Substitutions in a nanobody designed against bacterial thioredoxin

Target, bacterial thioredoxin: MGNFATDVTDAAFESNVLGSDKPVLVDFWAEWCGPCRMIAPSVEAVAEEFKGRASFYKMNVDENPVVPDKFGIRGIPTLILFKGGVEQERIVGAVSREAIAKVVGKYAGTAEAAA

Starting nanobody (the binder), numbered sequentially along the chain: QVQLQESGGGLEQPGGSLRLSCATSGVDSRIYYWGWYRQAPGKQRELVATFLGDRPLKYADFVEGRFTISRDNAKNTVYLQMNGLRPEDTAVYYCHAAGEDKEEPLFPLYWGQGTQVTVSS

Co-folded model of the target and the binder:
Amino acid sequence: MGNFATDVTDAAFESNVLGSDKPVLVDFWAEWCGPCRMIAPSVEAVAEEFKGRASFYKMNVDENPVVPDKFGIRGIPTLILFKGGVEQERIVGAVSREAIAKVVGKYAGTAEAAA
Amino acid sequence: QVQLQESGGGLEQPGGSLRLSCATSGVDSRIYYWGWYRQAPGKQRELVATFLGDRPLKYADFVEGRFTISRDNAKNTVYLQMNGLRPEDTAVYYCHAAGEDKEEPLFPLYWGQGTQVTVSS
């Protein structure tokens, strides 16, 4: 079991997500949310695909109420792409792996330095 | 749109009891997940207890069996019975709920305005 998308808490969000020098995708979810569980494999697959070029986290909104409120999460699943400490784009509701990869790809550089 | 209204907060002595209520309203919602959260002065909001469908789902460790979440389906009301109150239970208590969106694979999230609980030291 590869865990390329890892858990993040309210306490760690500032440093891990907003403080990152890479684009960061955050998957807001809950255990009782069927659609959230349906997209989890897609998020993990995209996380593996973009390893080294973007970071991926998942935030359980039941256990971590502060960040979701701050960013106006009105429903789940929601994916937010952050770059430079700022929300760039969000996807609300369950979507395909390809849609997730397309969003991440917009912000993940293909710069030669990533080698 | 779903609206949540908390009540039942107040001032209590250590060891005392309070019963918080959260009334839910909204003609186009099907709520089946509820929670109570709290925010103490200088601290972040944290989970207290959750309820899914017709039974409690989770209690935070600090509850230590002192609080009970329950629901009255006939009145669309969720309760938090708080016994054995301690000064560290002093906080604003928020009602939380989630329901289904009929048109999208999406679960909307709702919050109330909060009710103050103060336990004297």
């Amino acid at each position: 079991m590869g865990n390329f998308a890892t858990d993040v808490t309210d306490a760690a969000f500032e440093s891990n997500v907003l403080g990152s020098d890479k684009p960061v995708l955050v998957d807001f979810w809950a255990e009782w949310c069927g659609p959230c569980r349906m997209i989890a494999p897609s998020v993990e697959a995209v996380a593996e695909e973009f390893k080294g070029r973007a970071s991926f986290y998942k935030m359980n909104v039941d256990e971590n109420p502060v960040v979701p409120d701050k960013f106006g999460i009105r429903g789940i699943p929601t994916l937010i792409l952050f770059k430079g400490g700022v929300e760039q784009e969000r996807i609300v509701g369950a979507v395909s792996r390809e849609a997730i990869a397309k969003v991440v790809g917009k912000y993940a550089g293909t710069a030669e330095a990533a080698a | 749109q779903v609206q949540l209204q908390e009540s039942g907060g107040g001032l209590e002595q250590p060891g005392g009891s309070l019963r918080l209520s959260c009334a839910t309203s909204g003609v186009d919602s099907r709520i089946y997940y509820w929670g109570w959260y709290r925010q103490a002065p200088g601290k972040q909001r944290e989970l207290v207890a959750t309820f899914l469908g017709d039974r409690p789902l989770k209690y935070a460790d600090f509850v230590e069996g002192r609080f009970t979440i329950s629901r009255d389906n006939a009145k669309n009301t969720v309760y938090l019975q708080m016994n054995g109150l301690r000064p560290e239970d002093t906080a604003v208590y928020y009602c939380h709920a989630a329901g289904e969106d009929k048109e999208e694979p999406l679960f909307p999230l709702y919050w109330g305005q909060g009710t103050q609980v103060t336990v004297s030291s």

All structures and binding effects described here are computed, not measured.

Trial 1. The CDR3 substitutions P105S, L106M and L109A are together predicted to be strongly deleterious. In the parent sequence, Pro105 rests against target Pro35 and Ala94, and Leu106 against target Gly75, Ile76 and Val92. Leu109 touches target Trp32, Arg74, Gly75 and Ile76, and forms a backbone hydrogen bond with Arg74. The variant cannot be placed reliably on the target. Lost nonpolar surface is a plausible cause, but the three effects cannot be separated.

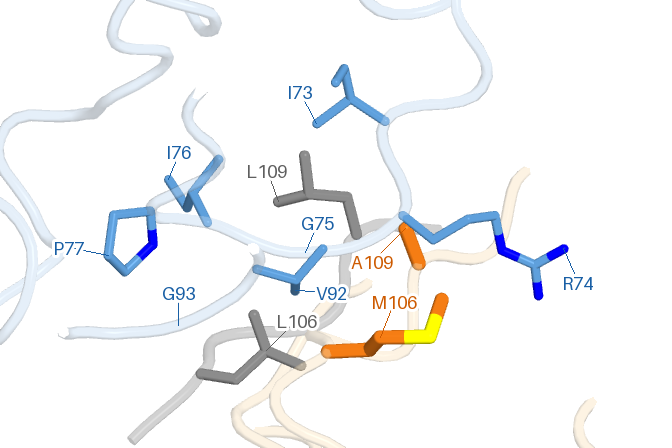
L109A and L106M near target Arg74, Gly75, Ile76 and Val92, with old side chains in gray, new ones in orange and target residues in blue. Each close-up shows one of several predicted models, with close polar atoms joined by dashes; the description keeps to bonds found in a majority of the models.

Trial 2. On its own, L109V is predicted to diminish binding sharply. Again no dependable binding mode emerges. Valine is hydrophobic like leucine, but it is shorter and branches next to the backbone. It probably cannot fill the space that Leu109 occupies between target Trp32 and the Arg74 to Ile76 loop.

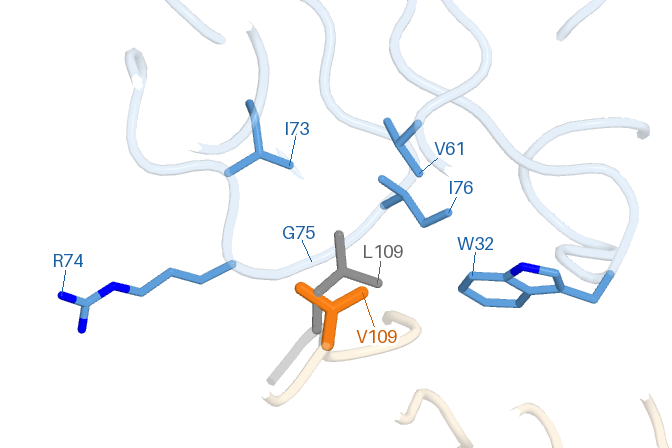
L109V with target Trp32, Val61 and Ile73 to Ile76.

Trial 3. F107Y and L109F, both in CDR3, are jointly predicted to be deleterious. Tyr107 keeps the phenylalanine's contacts with target Trp32 and Pro35 and its backbone hydrogen bond with Ile76, and adds Cys33. Phe109 retains the bond with target Arg74 and reaches Val61 and Ile73, but leaves Trp32. The added contacts bring no advantage, perhaps because the new hydroxyl or the bulkier ring fits this largely nonpolar surface less well.

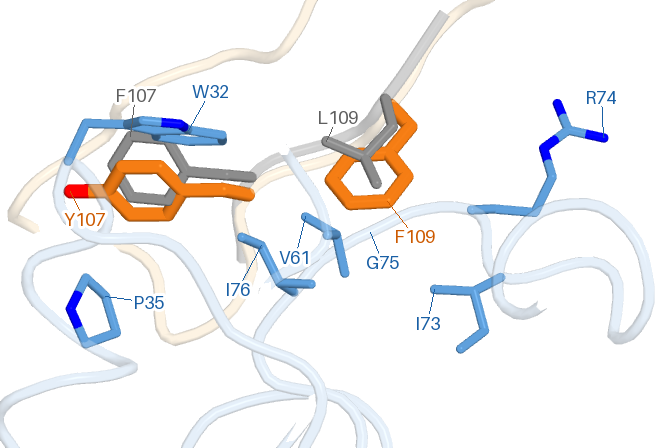
L109F and F107Y with target Trp32, Pro35, Val61 and Ile73 to Ile76.

Trial 4. Combining Y33D in CDR1, K58V in CDR2 and A98D in CDR3 is predicted to be highly deleterious. In the parent sequence, Tyr33 and Ala98 both touch target Trp32, Tyr33 hydrogen-bonds to target Asp62, and Lys58 forms a salt bridge with target Glu63. The variant's position on the target is uncertain. Removing a positive charge and adding two carboxylates near an acidic patch and a tryptophan ring is likely to be unfavorable.

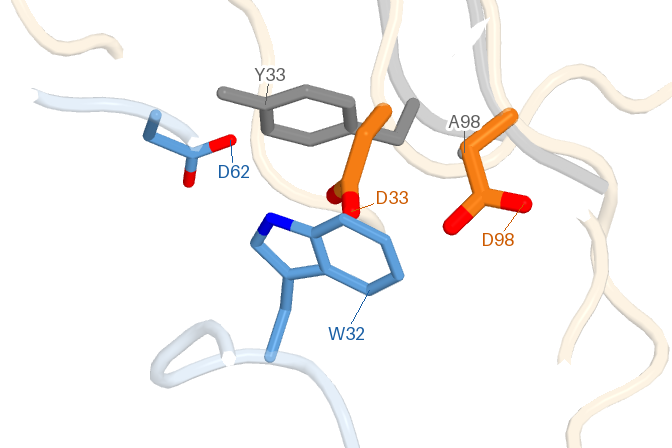
Y33D and A98D near target Trp32 and Asp62, with the variant superimposed on the parent's pose.

Trial 5. P105N in CDR3 is predicted to be beneficial, and the variant becomes the parent sequence. Asn105 lies against target Pro35 and Ala94, as the proline did, so the contacts do not explain the gain. Asparagine does free the backbone from the proline ring and supplies an amide NH, which may let the loop settle more comfortably.

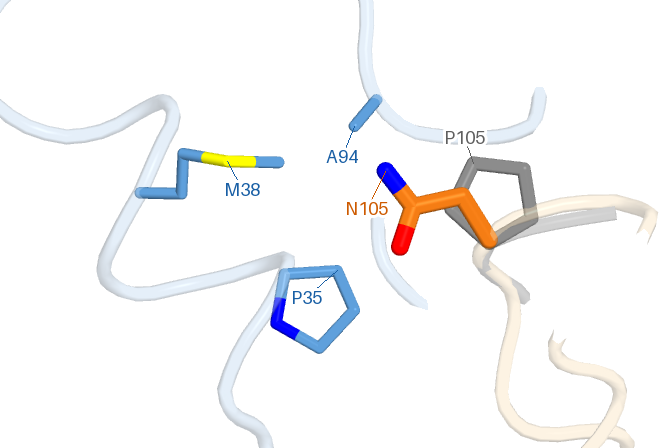
P105N with target Pro35, Met38 and Ala94.

Trial 6. The CDR3 pair E104R and P108D is predicted to boost binding, and both are carried forward. These positions are peripheral: residue 104 grazes target Gly93 and, as arginine, also Ala94, while residue 108 only brushes target Arg74 and Gly75 before and after. Nearby, Asn105 loses contact with target Pro35, and Leu106 with target Gly75 and Ile76. The loop appears to shift, but the contacts offer no clear reason for the improvement.

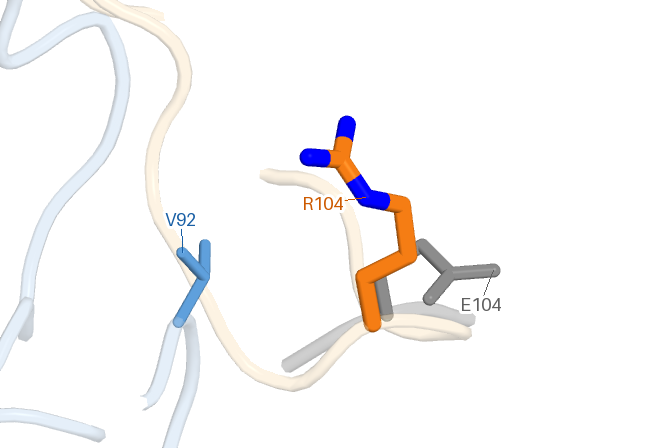
E104R with target Val92.

Trial 7. Y33D, N105Y and F107Y together are predicted to diminish binding substantially. Asp33 still touches target Trp32 but lacks the tyrosine's contact and hydrogen bond with Asp62, from which framework Leu47 also withdraws. Tyr105 keeps the backbone hydrogen bond that Asn105 now makes with target Ala94, but no longer nestles against that residue. Tyr107 reproduces the contacts of Phe107. Repulsion between binder Asp33 and target Asp62 may contribute, though no substitution is isolated.

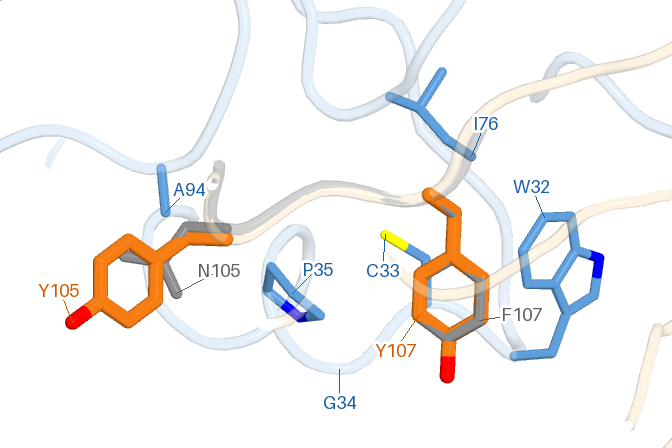
F107Y and N105Y with target Trp32 to Pro35, Ile76 and Ala94.

Trial 8. G53L in CDR2 is predicted to be neutral and is not retained. Neither glycine nor leucine makes lasting contact with the target, so the added hydrophobic side chain apparently has nothing to bind.

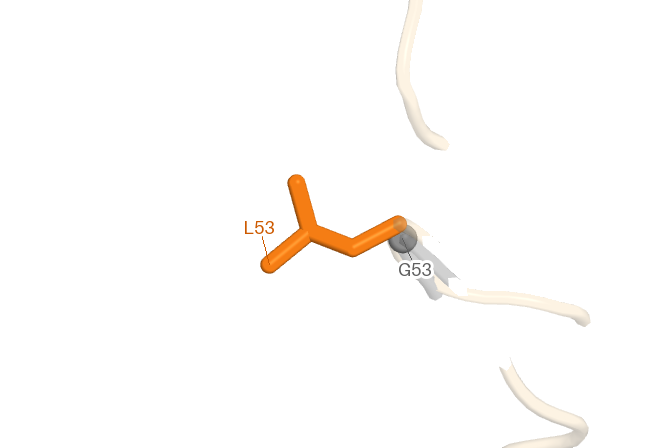
G53L, with no target residue close enough to be drawn.

Trial 9. The CDR3 combination N105Y, F107Y and L109S is predicted to be severely deleterious. In the parent sequence, these positions form backbone hydrogen bonds with target Ala94, Ile76 and Arg74, respectively, whereas the variant yields no reliable complex. Both tyrosines were compatible with a defined pose in trial 7, which casts suspicion on Ser109. A small polar residue would be a poor replacement for leucine against target Ile76.

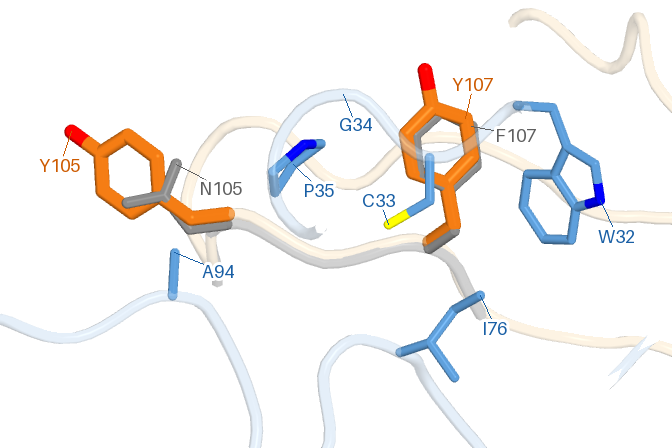
F107Y and N105Y with target Trp32 to Pro35, Ile76 and Ala94.

Trial 10. L52K, L57F and K58W, all in CDR2, are predicted to diminish binding greatly. Lys52 only skims target Trp32, where leucine was well seated, and Phe57 loses the faint contact Leu57 had with the same ring. Trp58 cannot replace the salt bridge to target Glu63 and finds no other steady partner. Framework Arg45 also parts from target Pro65. The set gives up both nonpolar contact and charge pairing, and either loss could matter.

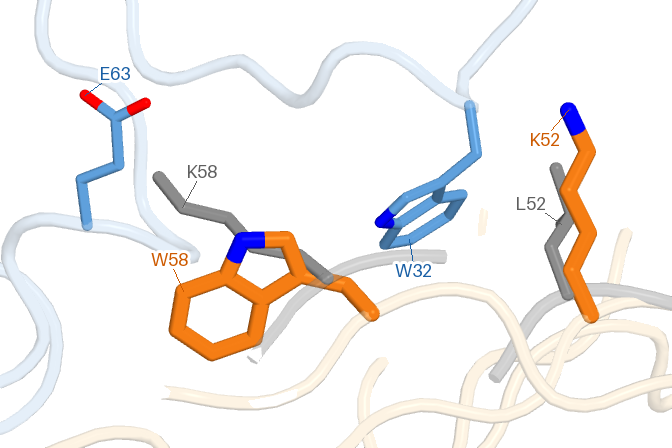
K58W and L52K with target Trp32 and Glu63.

Trial 11. Introducing N105E and L106D into CDR3 is predicted to be strongly deleterious. Glu105 touches target Pro35 but loses the contact and backbone hydrogen bond with Ala94. Leu106 lay against target Val92 and Gly93, whereas Asp106 has only glancing contact with Pro35, Ile76, Pro77 and Gly93. Binder Leu109 regains target Gly75, which does not compensate. This nonpolar patch probably offers carboxylates little in return for shedding water.

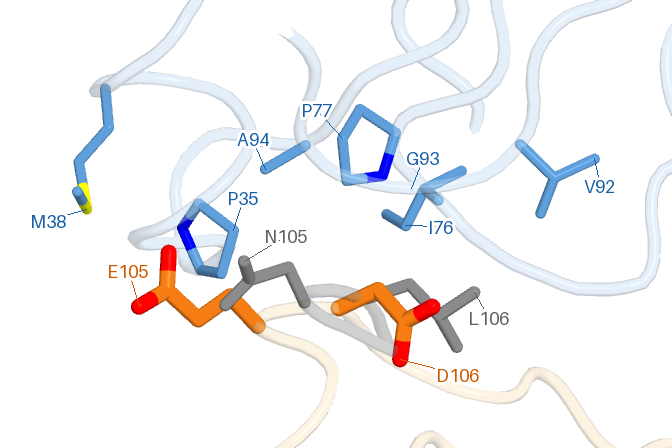
N105E and L106D with target Pro35, Ile76, Pro77 and Val92 to Ala94.

Trial 12. Y33A in CDR1, with L52P and R55F in CDR2, is predicted to be beneficial, and all three enter the parent sequence. Ala33 and Pro52 maintain contact with target Trp32, and Phe55 settles against target Glu31 and Trp32, where arginine had no steady partner. Binder Tyr32 also joins in around Trp32, while Asn105 gains target Pro35 and framework Trp111 gains target Pro65. Target Asp62 loses its hydrogen bond with Tyr33 and its contact with Leu47, so these are dispensable here. Better enclosure of the tryptophan may explain the gain, which belongs to the set as a whole.

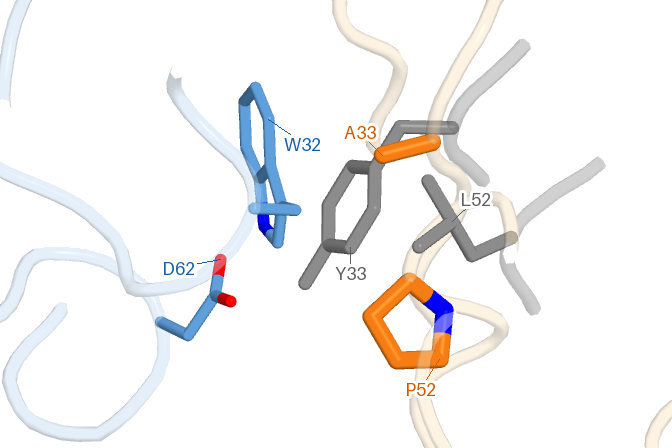
Y33A and L52P with target Trp32 and Asp62.

Trial 13. P52L in CDR2 with L106G in CDR3 is predicted to diminish binding considerably. The restored Leu52 touches target Trp32, but Phe55 loses both Glu31 and Trp32. Gly106 gives up the leucine's contact with target Gly93 and merely brushes Pro35, Ile76 and Pro77. A new backbone hydrogen bond between binder Arg104 and target Ala94 does not offset these changes. Displacement of Phe55 and a more flexible CDR3 could both contribute.

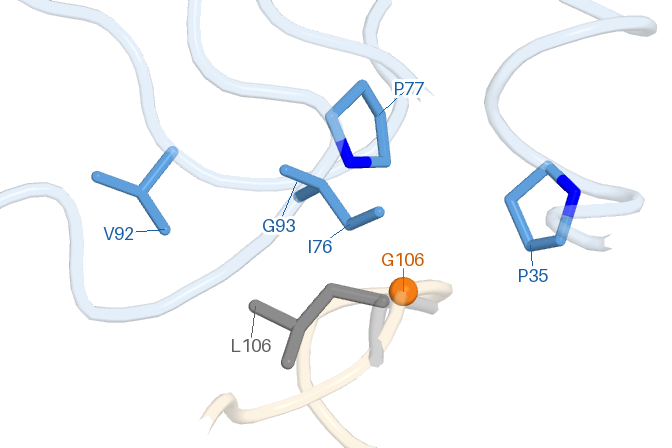
L106G with target Pro35, Ile76, Pro77, Val92 and Gly93.

Trial 14. I31V in CDR1 with P52L is predicted to be highly deleterious. Binder residue 31 has no steady target contact in either form. Leu52 meets target Trp32, but Phe55 again detaches from Glu31 and Trp32, and binder Tyr32 leaves Trp32 as well. Since Phe55 is displaced in both variants carrying P52L, proline probably shapes CDR2 so that the phenylalanine can reach the target. An indirect effect of I31V is not excluded.

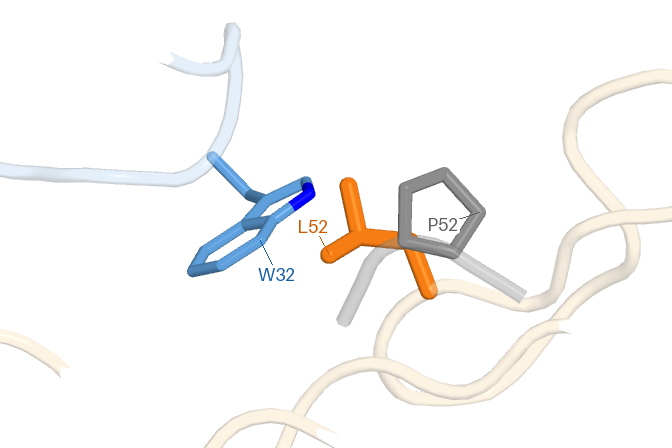
P52L with target Trp32.

Trial 15. The charge reversal D108R in CDR3 is predicted to be neutral, and the parent sequence keeps Asp108. Both residues make only marginal contact with target Arg74 and Gly75. This argues against attraction between Asp108 and Arg74 as the source of the gain in trial 6.

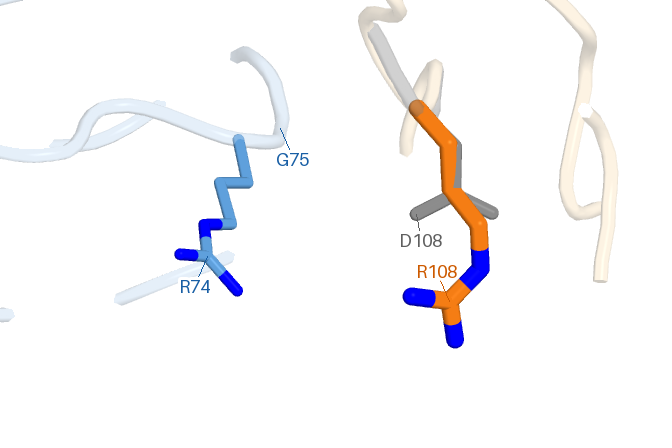
D108R with target Arg74 and Gly75.

Trial 16. Y32L, F55I and L109I, one in each CDR, are together predicted to diminish binding. Leu32 loses the tyrosine's contact with target Trp32, and Asn105 leaves target Pro35. Ile55 still touches target Glu31 and Trp32, while Ile109 preserves the contacts with target Arg74 and Ile76 and the backbone hydrogen bond. Isoleucine thus supports a pose at position 109, where the smaller valine did not in an earlier parent. Losing aromatic rings around target Trp32 may account for the decline.

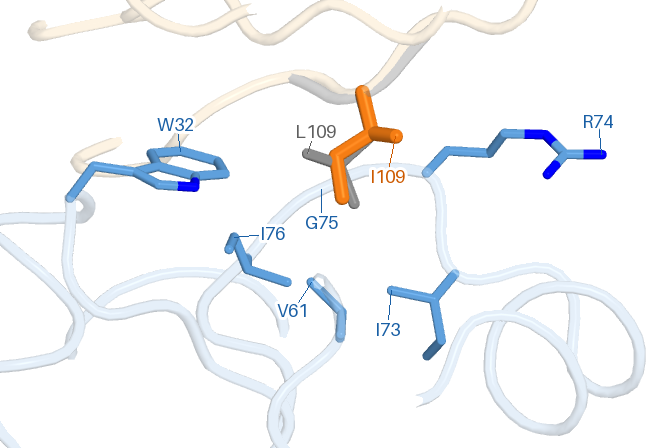
L109I with target Trp32, Val61 and Ile73 to Ile76.

Trial 17. The single CDR3 substitution F107I is predicted to be strongly deleterious. Ile107 touches the same target residues, Trp32, Cys33 and Pro35, and keeps the backbone hydrogen bond with Ile76. Elsewhere, Asn105 loses target Pro35 and Trp111 loses target Pro65. The local contacts do not explain so large an effect, although a flat ring may fit this surface more closely than a branched chain and help seat the whole loop.

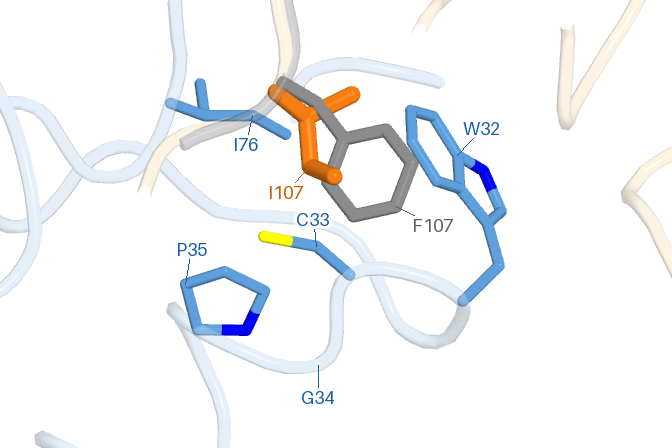
F107I with target Trp32 to Pro35 and Ile76.

Trial 18. L57N in CDR2 is predicted to be neutral and is not adopted. Neither side chain engages the target steadily in this background, which is consistent with the position accepting both a hydrophobic and a polar residue.

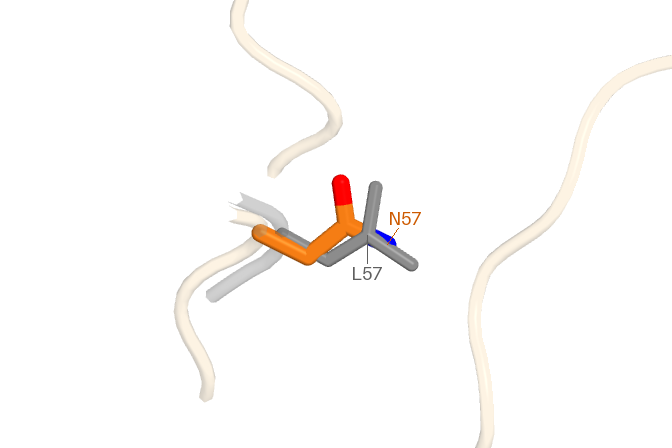
L57N, with no target residue near enough to be shown.

Trial 19. L109E alone is predicted to diminish binding drastically. Leu109 lies against target Arg74 and Ile76 and bonds to the Arg74 backbone, but with glutamate no credible binding mode is found. Despite the neighboring arginine, the site appears to need nonpolar bulk rather than an opposite charge.

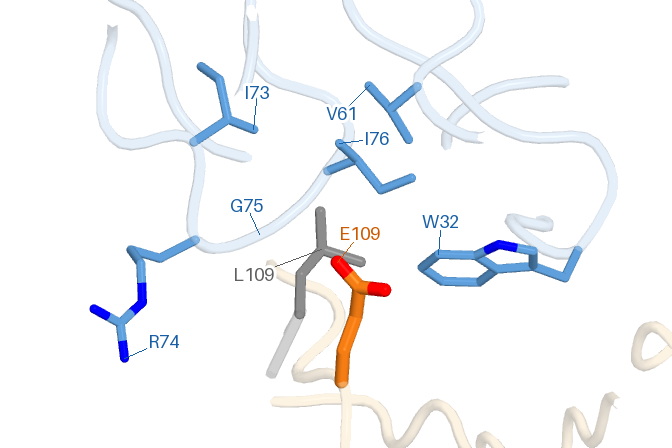
L109E with target Trp32, Val61 and Ile73 to Ile76.

The best design is the one from trial 12, carrying Y33A, L52P, R55F, E104R, P105N and P108D. It is predicted to bind far better than the starting nanobody, and its interface is modelled with confidence.

Final sequence: QVQLQESGGGLEQPGGSLRLSCATSGVDSRIYAWGWYRQAPGKQRELVATFPGDFPLKYADFVEGRFTISRDNAKNTVYLQMNGLRPEDTAVYYCHAAGEDKERNLFDLYWGQGTQVTVSS

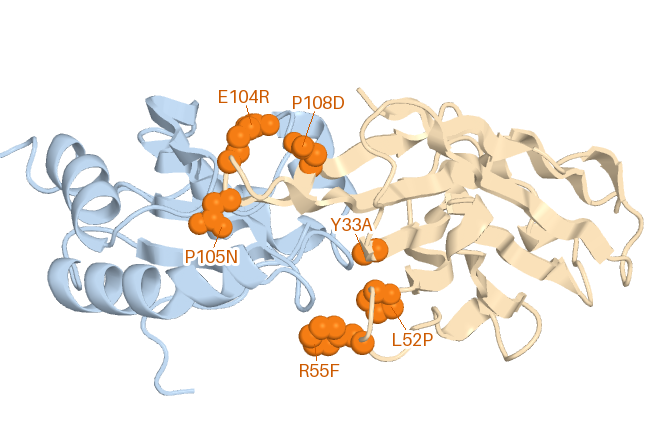
The final complex, with the target in pale blue, the binder in pale orange and the side chains that differ from the start as orange spheres.

The predictions favor a binder that surrounds target Trp32 with nonpolar side chains and lays CDR3 along the adjacent target backbone. Phe107 and Leu109 have the clearest support. Position 107 prefers phenylalanine against target Trp32, Cys33 and Pro35, and position 109 a leucine-sized hydrophobic residue against target Arg74 and Ile76. Asn105, preferred over proline, joins them in backbone hydrogen bonding to the target, with Leu106 beside target Gly93.

Around target Trp32, the favored arrangement combines aromatic Tyr32 and Phe55 with compact Ala33, Pro52 and Ala98, although the evidence comes from grouped substitutions. Lys58 supplies a positive charge for target Glu63. In the framework, Tyr37 hydrogen-bonds to the target Asp62 backbone and, with Gln44, Arg45 and Trp111, covers target Pro65 and Val66; these framework positions are untested. Positions 53, 57 and 108 each tolerate a very different residue.

The predictions argue against valine or glutamate at 109 and isoleucine at 107. With less certainty, they also disfavor alanine or serine at 109, tyrosine at 107, acidic residues at 33, 98, 105 and 106, removal of Lys58, and reversion of Pro52 once Phe55 is present.